Antibody Fv variants against an HMA domain-containing protein

Target, an HMA domain-containing protein: MKKVMKIEGMSCGHCQARVEKALSEINGVTAKVNLGKKEAVIEYSSDIKDDVFVNAVTEAGYEVVSIAEKKGLFGR

Starting Fv, numbered sequentially along each chain: VH: QVQLVQSGAEVKKPGASVKVSCKAFGYILKYFPFHWVRQAPGQGLEWVGWISLYTGYTNYAQKFQGRVTMTRDTSISTAYMELSRLRSDDTAVYYCARLSGGPTSPSIWGQGTMVTVSS VL: DIQMTQSPSSVSASVGDRVTIACRASESISDRLNWYQQRPGKAPQLLIYAATSLYSGVPSRFSGSGSGTDFTLTINSLQPEDFATYYCQQGYGKPWTFGGGTKLEIK

The two are predicted to dock like this:
């Protein structure tokens, strides 16, 4: 299961690492940040409410703009 | 074009409680937290805590833990901060604010609410 | 708690001067440092976010520098409207904390 989170306030590689760490500390979650797109792609294996992801990033000092399911090019 | 409008000044006696409101006008980004920051007369700024308008999740500075309660009413886009067991050193202007800034993440402060605690 | 130490606490300057205000964090805060301007009786207004990024609508005579623990706000060619109090603020670790402020007064 994948979600895309749009995030404001990330300006450098330290920001990327800090957001990735905050999300990855959630059990069963990995995340990759793309600074250029201002996005995190969140991969998770169990049913986790968006609130959990949003609060983790907010507590790390960054602003969540949106979170949505990642749509595959061919419906994946 | 977002504006934060706070409730009016309050005068309270020691031991009482105060509840300050902060109403958001204009488009509100769903996930942005509302921070509460206070400023005693002639003093600097002190962070009290934040609330997510969307989730209701709260985080308080340890100094205020047990005395502060932050709530929200999403139907009227309003956040609240209640501070109990007031003391004279709680006399301050209380601001609600969005502290982050960026190209698409505006920094917005309410006008402030003066809370005076005196016997 | 992460303590933010601002210096100087006050400075007197003339229109046209260059003013530098320092902010030191008690531990590394990366670039999670904002600068605010506060005029008497008004709410603070954001000048600089992420240590160095100029907020929209802020004049280019304002600049920020630094990362880690040592940060600087610089005002080039001071204008009459710049006489105010300036605060740094860290957003790295809770509680979010502010420097003690720097009052910039007209000479």
């Amino acid at each position: 299961m994948k979600k895309v989170m749009k995030i404001e306030g990330m300006s450098c590689g330290h920001c990327q690492a800090r957001v990735e760490k905050a999300l990855s500390e959630i059990n069963g979650v990995t995340a990759k940040v793309n600074l250029g797109k201002k996005e995190a792609v969140i991969e998770y294996s169990s049913d986790i409410k968006d609130d959990v992801f949003v609060n983790a990033v907010t507590e790390a000092g960054y602003e969540v703009v949106s979170i949505a399911e990642k749509k595959g090019l061919f419906g994946r | 074009q977002v504006q934060l409008v706070q409730s009016g000044a309050e005068v309270k006696k020691p031991g009482a409680s105060v509840k300050v409101s902060c109403k958001a006008f204009g488009y509100i980004l769903k996930y942005f937290p509302f921070h509460w920051v206070r400023q005693a007369p002639g003093q600097g700024l002190e962070w009290v805590g934040w609330i997510s308008l969307y989730t209701g999740y709260t985080n308080y500075a340890q100094k205020f833990q047990g005395r502060v309660t932050m709530t929200r009413d999403t139907s009227i886009s309003t956040a609240y901060m209640e501070l109990s067991r007031l003391r004279s050193d709680d006399t301050a202007v209380y601001y609600c604010a969005r502290l982050s800034g960026g190209p698409t993440s505006p920094s917005i402060w309410g006008q402030g609410t003066m809370v005076t605690v005196s016997s | 708690d992460i303590q933010m130490t601002q210096s100087p606490s006050s400075v007197s300057a003339s229109v046209g001067d260059r003013v530098t205000i320092a902010c030191r964090a008690s531990e590394s805060i990366s670039d999670r440092l904002n600068w605010y301007q506060q005029r008497p009786g008004k709410a603070p207004q954001l000048l600089i976010y992420a240590a160095t990024s100029l907020y929209s609508g802020v004049p280019s005579r304002f600049s920020g520098s630094g990362s880690g623990t040592d940060f600087t706000l610089t005002i080039n060619s001071l204008q009459p409207e710049d006489f105010a109090t300036y605060y740094c603020q860290q957003g790295y670790g809770k509680p979010w904390t502010f420097g003690g402020g720097t009052k910039l007064e007209i000479k």

All structures and binding effects here are computed predictions, and none was measured.

What does VH Y31F+S100K do, when VH Y31 lies against target V54, V64, V65, S66 and I67, and VH S100 grazes target G61 and E63? Predicted affinity is about unchanged, so the start remains the baseline. Phenylalanine keeps the tyrosine's contacts, suggesting that the hydroxyl is dispensable, while lysine only brushes target E63.

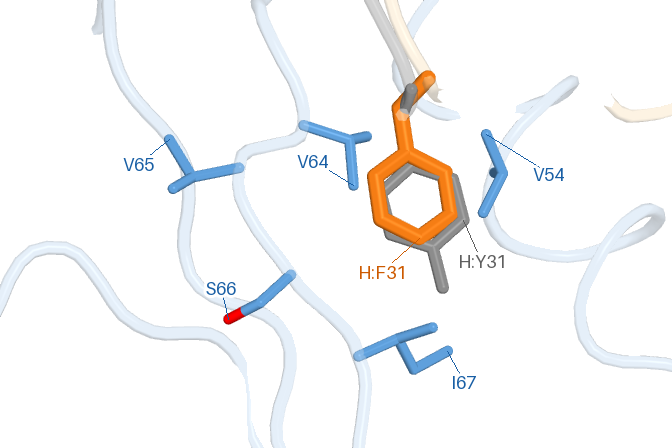
VH Y31F beside target V54, V64, V65, S66 and I67, with the old side chain gray, the new one orange and the target blue. Each close-up shows one of several predicted models, with close polar atoms joined by dashes; the description keeps to bonds found in a majority of the models.

How does VL G93E fare, replacing a glycine with no lasting target contact? The predicted effect is neutral, and the glycine stays. The glutamate scarcely reaches target R18, so the opposite charges probably contribute little.

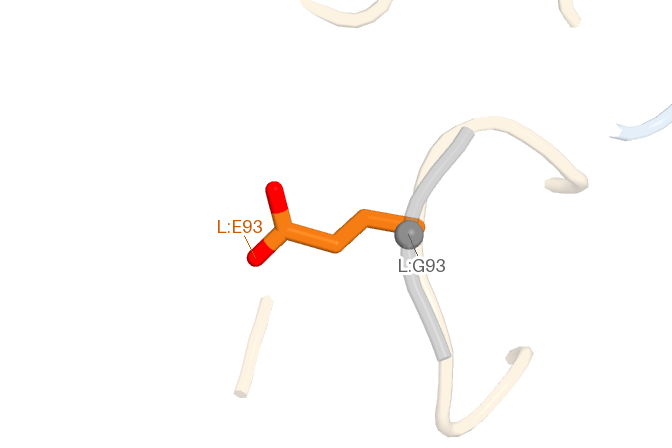
VL G93E, with no target residue near enough to draw.

What follows from VH Y31M+F32K, which replaces the tyrosine on the target's valine-rich patch and the ring against target E63 and V64? Predicted affinity falls, and the baseline stands. The variant cannot be placed reliably on the target, so loss of aromatic packing is only a plausible explanation.

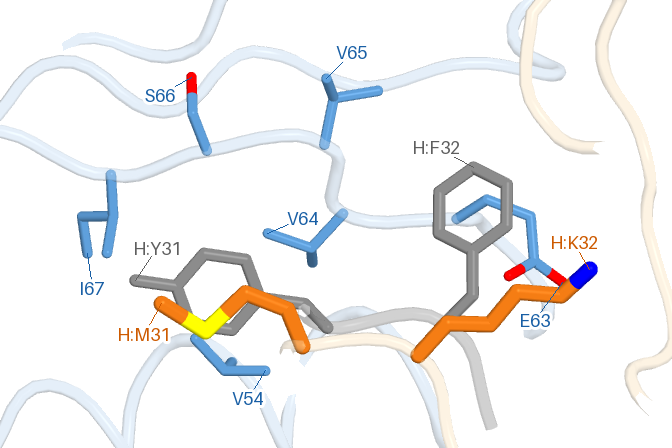
VH Y31M+F32K with target V54 and E63 through I67.

What about VH P33V with VL S30Y, where the proline rests on target T58 and the serine skims target H14? This variant is expected to be a stronger binder and becomes the baseline. The tyrosine packs against target H14, while the valine keeps only slight contact with T58. A ring against the histidine may explain the gain, but neither substitution is tested alone.

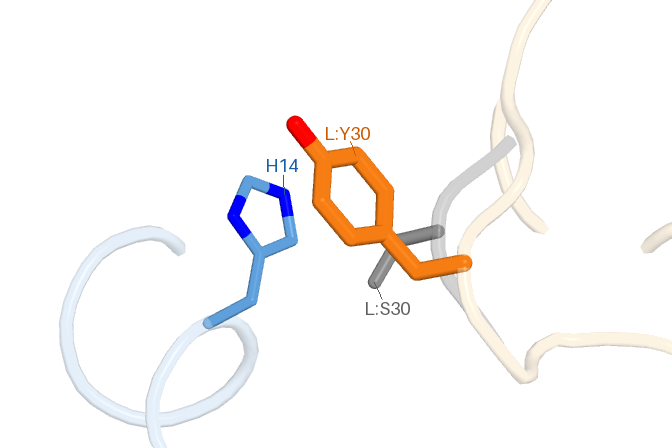
VL S30Y with target H14.

VH Y57 contacts target N55, and VL K94 forms a salt bridge with target E59, so what does VH Y57I with VL K94D do? The predicted effect is negative, and neither is kept. Isoleucine still meets target N55, but aspartate has no stable partner. Reversing the charge near target E59 is a likely cause, though the lost ring may contribute.

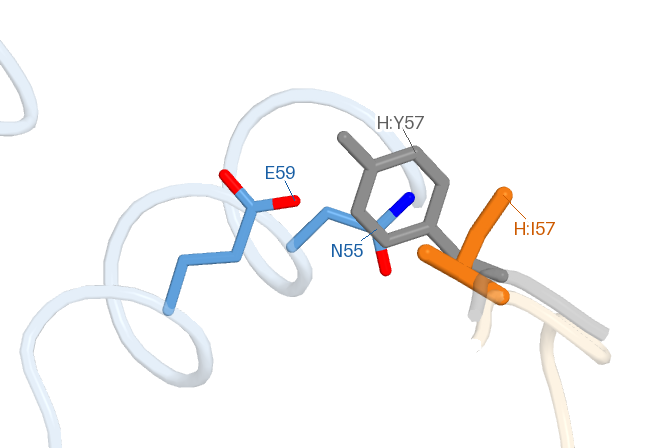
VH Y57I with target N55 and E59.

What happens with VH Y31P and VL Y92H, when the first tyrosine covers target V54, V64, S66 and I67 and the second hydrogen-bonds to target H14 and R18? Predicted affinity falls sharply, and both tyrosines stay. No dependable bound structure emerges. Proline may distort the loop as well as shrink its contact surface, but either substitution could be responsible.

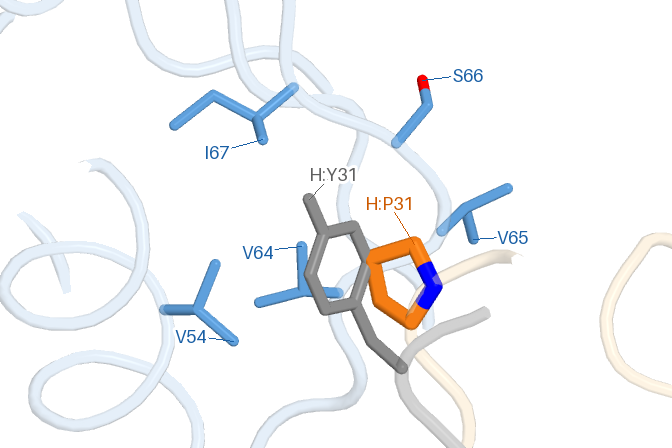
VH Y31P with target V54 and V64 through I67.

How does VH S105G compare, given the serine's hydrogen bond to target E63? Predicted affinity holds level, and the baseline is retained. The new glycine makes no lasting contact, but the VH G101 backbone bonds to target E63, perhaps compensating. The VH T104 bond to target E8 and the VL K94 salt bridge also disappear without evident cost.

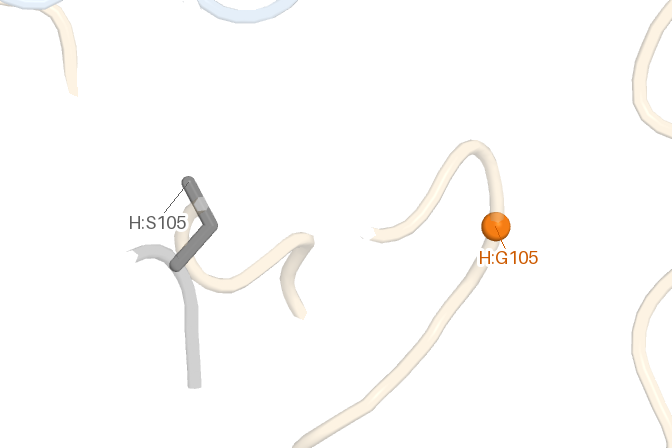
VH S105G, with the old binder overlaid on the new pose and no target residue near enough to draw.

What comes of VH Y57S with VL D31A, where the tyrosine leans on target N55 and the aspartate hydrogen-bonds to target S11? Little change in affinity is expected, and the pair is set aside. Serine only grazes target N55 and E59, as alanine does S11, suggesting that the original contacts add little here.

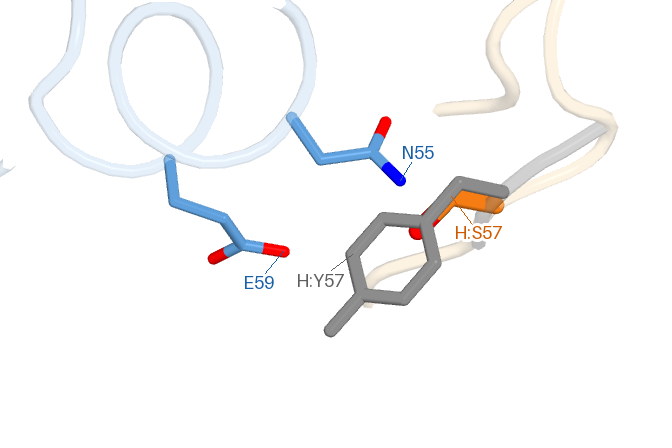
VH Y57S with target N55 and E59.

Does VH R98Q with VL G91T matter, when the arginine forms a salt bridge with target E63 and the glycine brushes target G61? The predicted effect is neutral, leaving the baseline in place. Glutamine loses steady contact and threonine stays at the fringe of target G61, so this salt bridge appears dispensable.

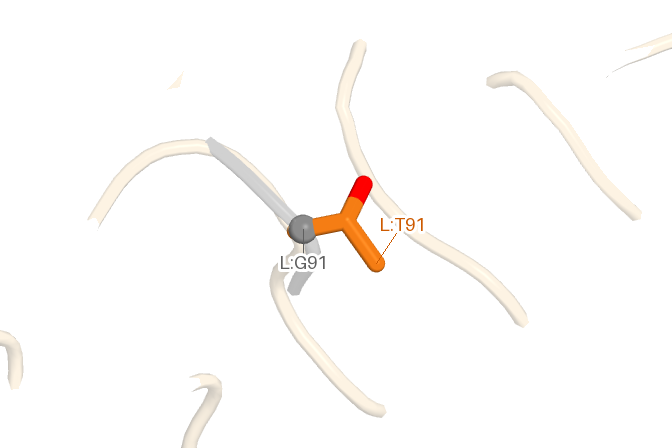
VL G91T, with no target residue near enough to draw.

What does VH S100L do at a serine that just reaches target E63? Predicted affinity rises, and the leucine joins the baseline. It packs against target Y62 and E63, while VH Y57 regains a hydrogen bond to target E59. Since lysine here brought no apparent gain in the first round, a branched nonpolar shape probably matters more than length.

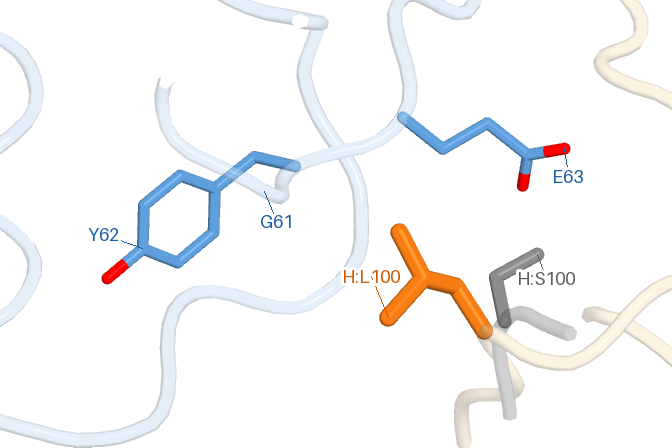
VH S100L with target G61, Y62 and E63.

How does VH P103E with VL Y30H fare, when the proline skims target K38 and the tyrosine lies on target H14? Predicted affinity barely moves, and neither is carried forward. The glutamate finds no steady partner. The new histidine packs against and hydrogen-bonds to target H14, suggesting that either ring serves.

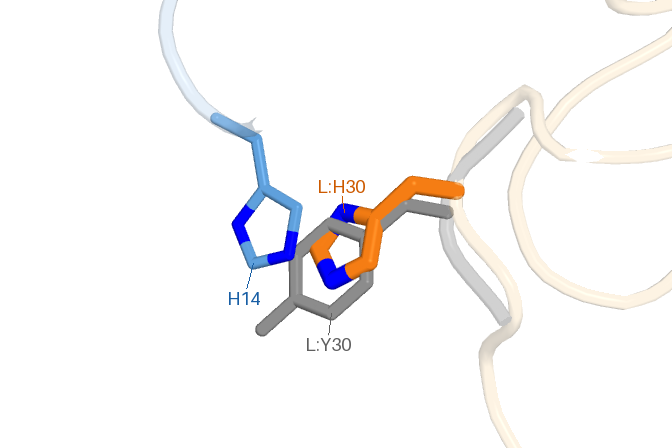
VL Y30H with target H14.

What about VH L29V with VL R32I, where the leucine contacts target V65, and the arginine rests on target Y62 and hydrogen-bonds to the backbone of G9 and G61? The variant is expected to be a much weaker binder and is dropped. Valine only grazes target E63 and V65, and isoleucine meets target C15 instead. Lost backbone bonds and reduced packing may both contribute.

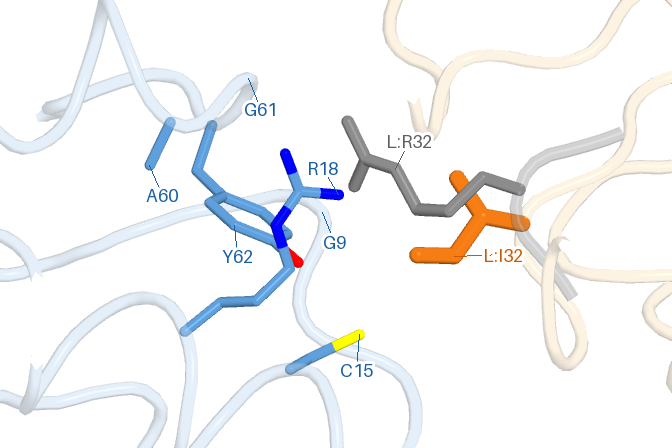
VL R32I with target G9, C15, R18, A60, G61 and Y62.

What results from VH Y31N+Y57F, with the first tyrosine on the patch around target V64 and the second touching target N55 and bonding to E59? The predicted effect is strongly negative, so the baseline holds. Asparagine contacts target V64 and bonds to its backbone but gives up V54, S66 and I67, while phenylalanine keeps only N55. Because serine was tolerated at VH 57 on an earlier baseline, losing the VH 31 ring is the likelier cause.

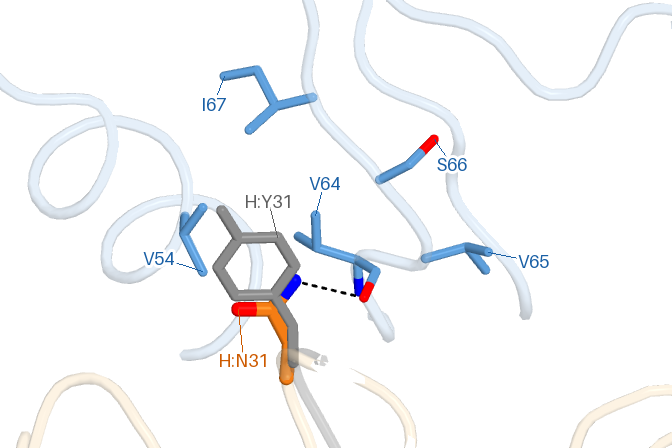
VH Y31N with target V54 and V64 through I67.

VL R32 bonds to the target backbone but sits near the likewise positive target R18, so what does VL R32E do? It is expected to reduce affinity, and the arginine stays. Glutamate packs against and hydrogen-bonds to target Y62, but the bonds to G9 and G61 are gone. Arginine's reach and hydrogen-bond donors apparently outweigh any repulsion.

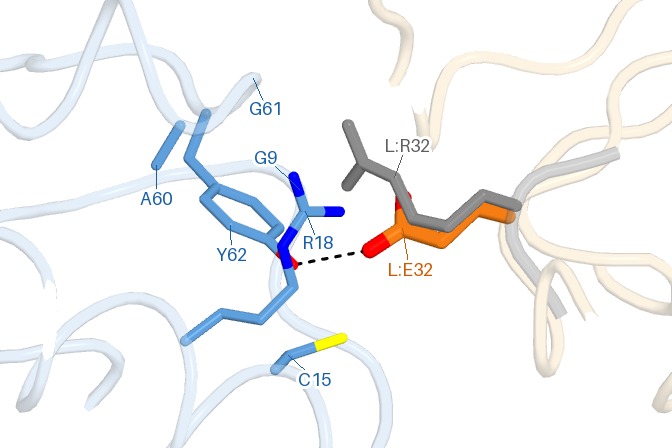
VL R32E with target G9, C15, R18, A60, G61 and Y62.

What does VH S52I+G101V do at two positions without stable target contacts? The pair is expected to enhance affinity and enters the baseline. Isoleucine settles against target N55 and T58, while valine makes no lasting contact. Added packing on this helix is the likely reason, although the valine could help by shaping its loop.

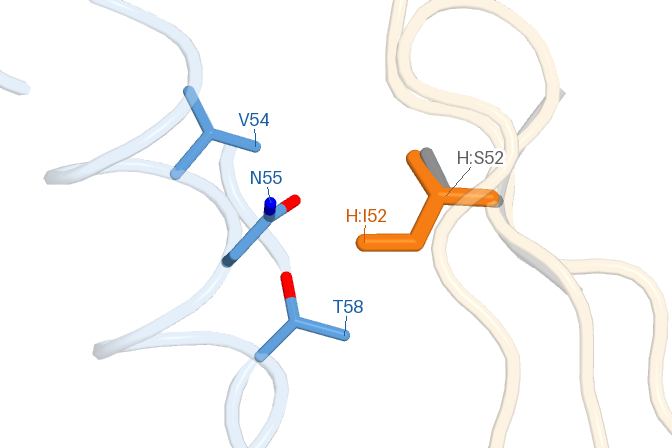
VH S52I with target V54, N55 and T58.

How does VL D31E fare, lengthening the side chain that hydrogen-bonds to target S11? Predicted affinity is much the same, and the aspartate is kept. Glutamate makes the same bond, so either length seems to fit.

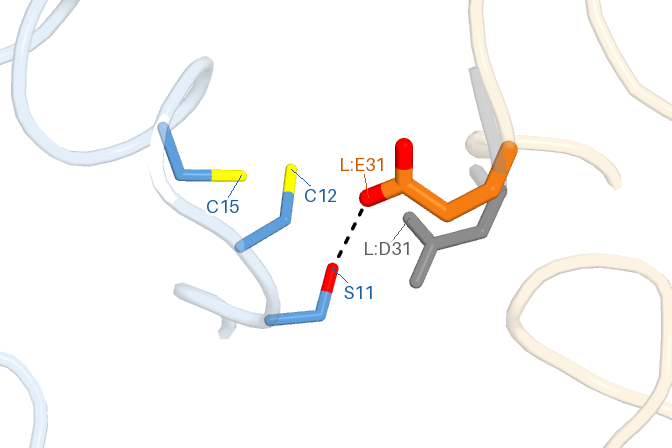
VL D31E with target S11, C12 and C15.

The best design carries VH P33V+S52I+S100L+G101V and VL S30Y, and is expected to be a much stronger binder than the start: VH: QVQLVQSGAEVKKPGASVKVSCKAFGYILKYFVFHWVRQAPGQGLEWVGWIILYTGYTNYAQKFQGRVTMTRDTSISTAYMELSRLRSDDTAVYYCARLLVGPTSPSIWGQGTMVTVSS VL: DIQMTQSPSSVSASVGDRVTIACRASESIYDRLNWYQQRPGKAPQLLIYAATSLYSGVPSRFSGSGSGTDFTLTINSLQPEDFATYYCQQGYGKPWTFGGGTKLEIK

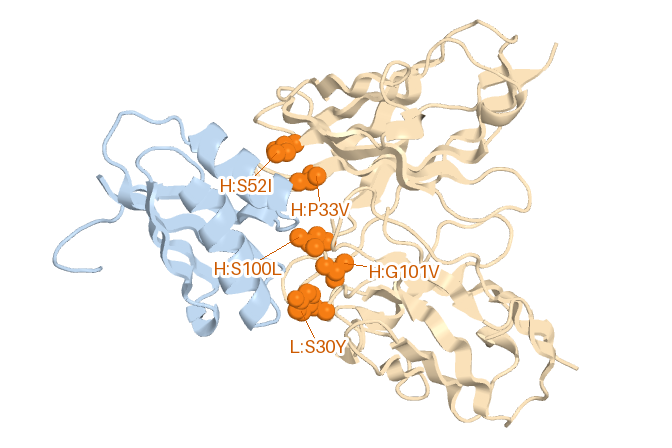
The final complex, with the target pale blue, the binder pale orange and side chains that differ from the start as orange spheres.

Against this target, the predictions favor an aromatic ring at VH 31 over target V54, V64 and I67, and arginine at VL 32 reaching the backbone of target G9 and G61. They also favor leucine at VH 100 against target Y62 and E63. Paired substitutions support, less directly, isoleucine at VH 52 on target N55 and T58, a ring at VL 30 on target H14, and keeping VH L29, VL Y92 and VL K94. Side-chain bonds from VH 98, VH 105 and VL 31 appear more negotiable. The predictions argue against nonaromatic residues at VH 31, isoleucine or glutamate at VL 32, and a negative charge at VL 94 near target E59.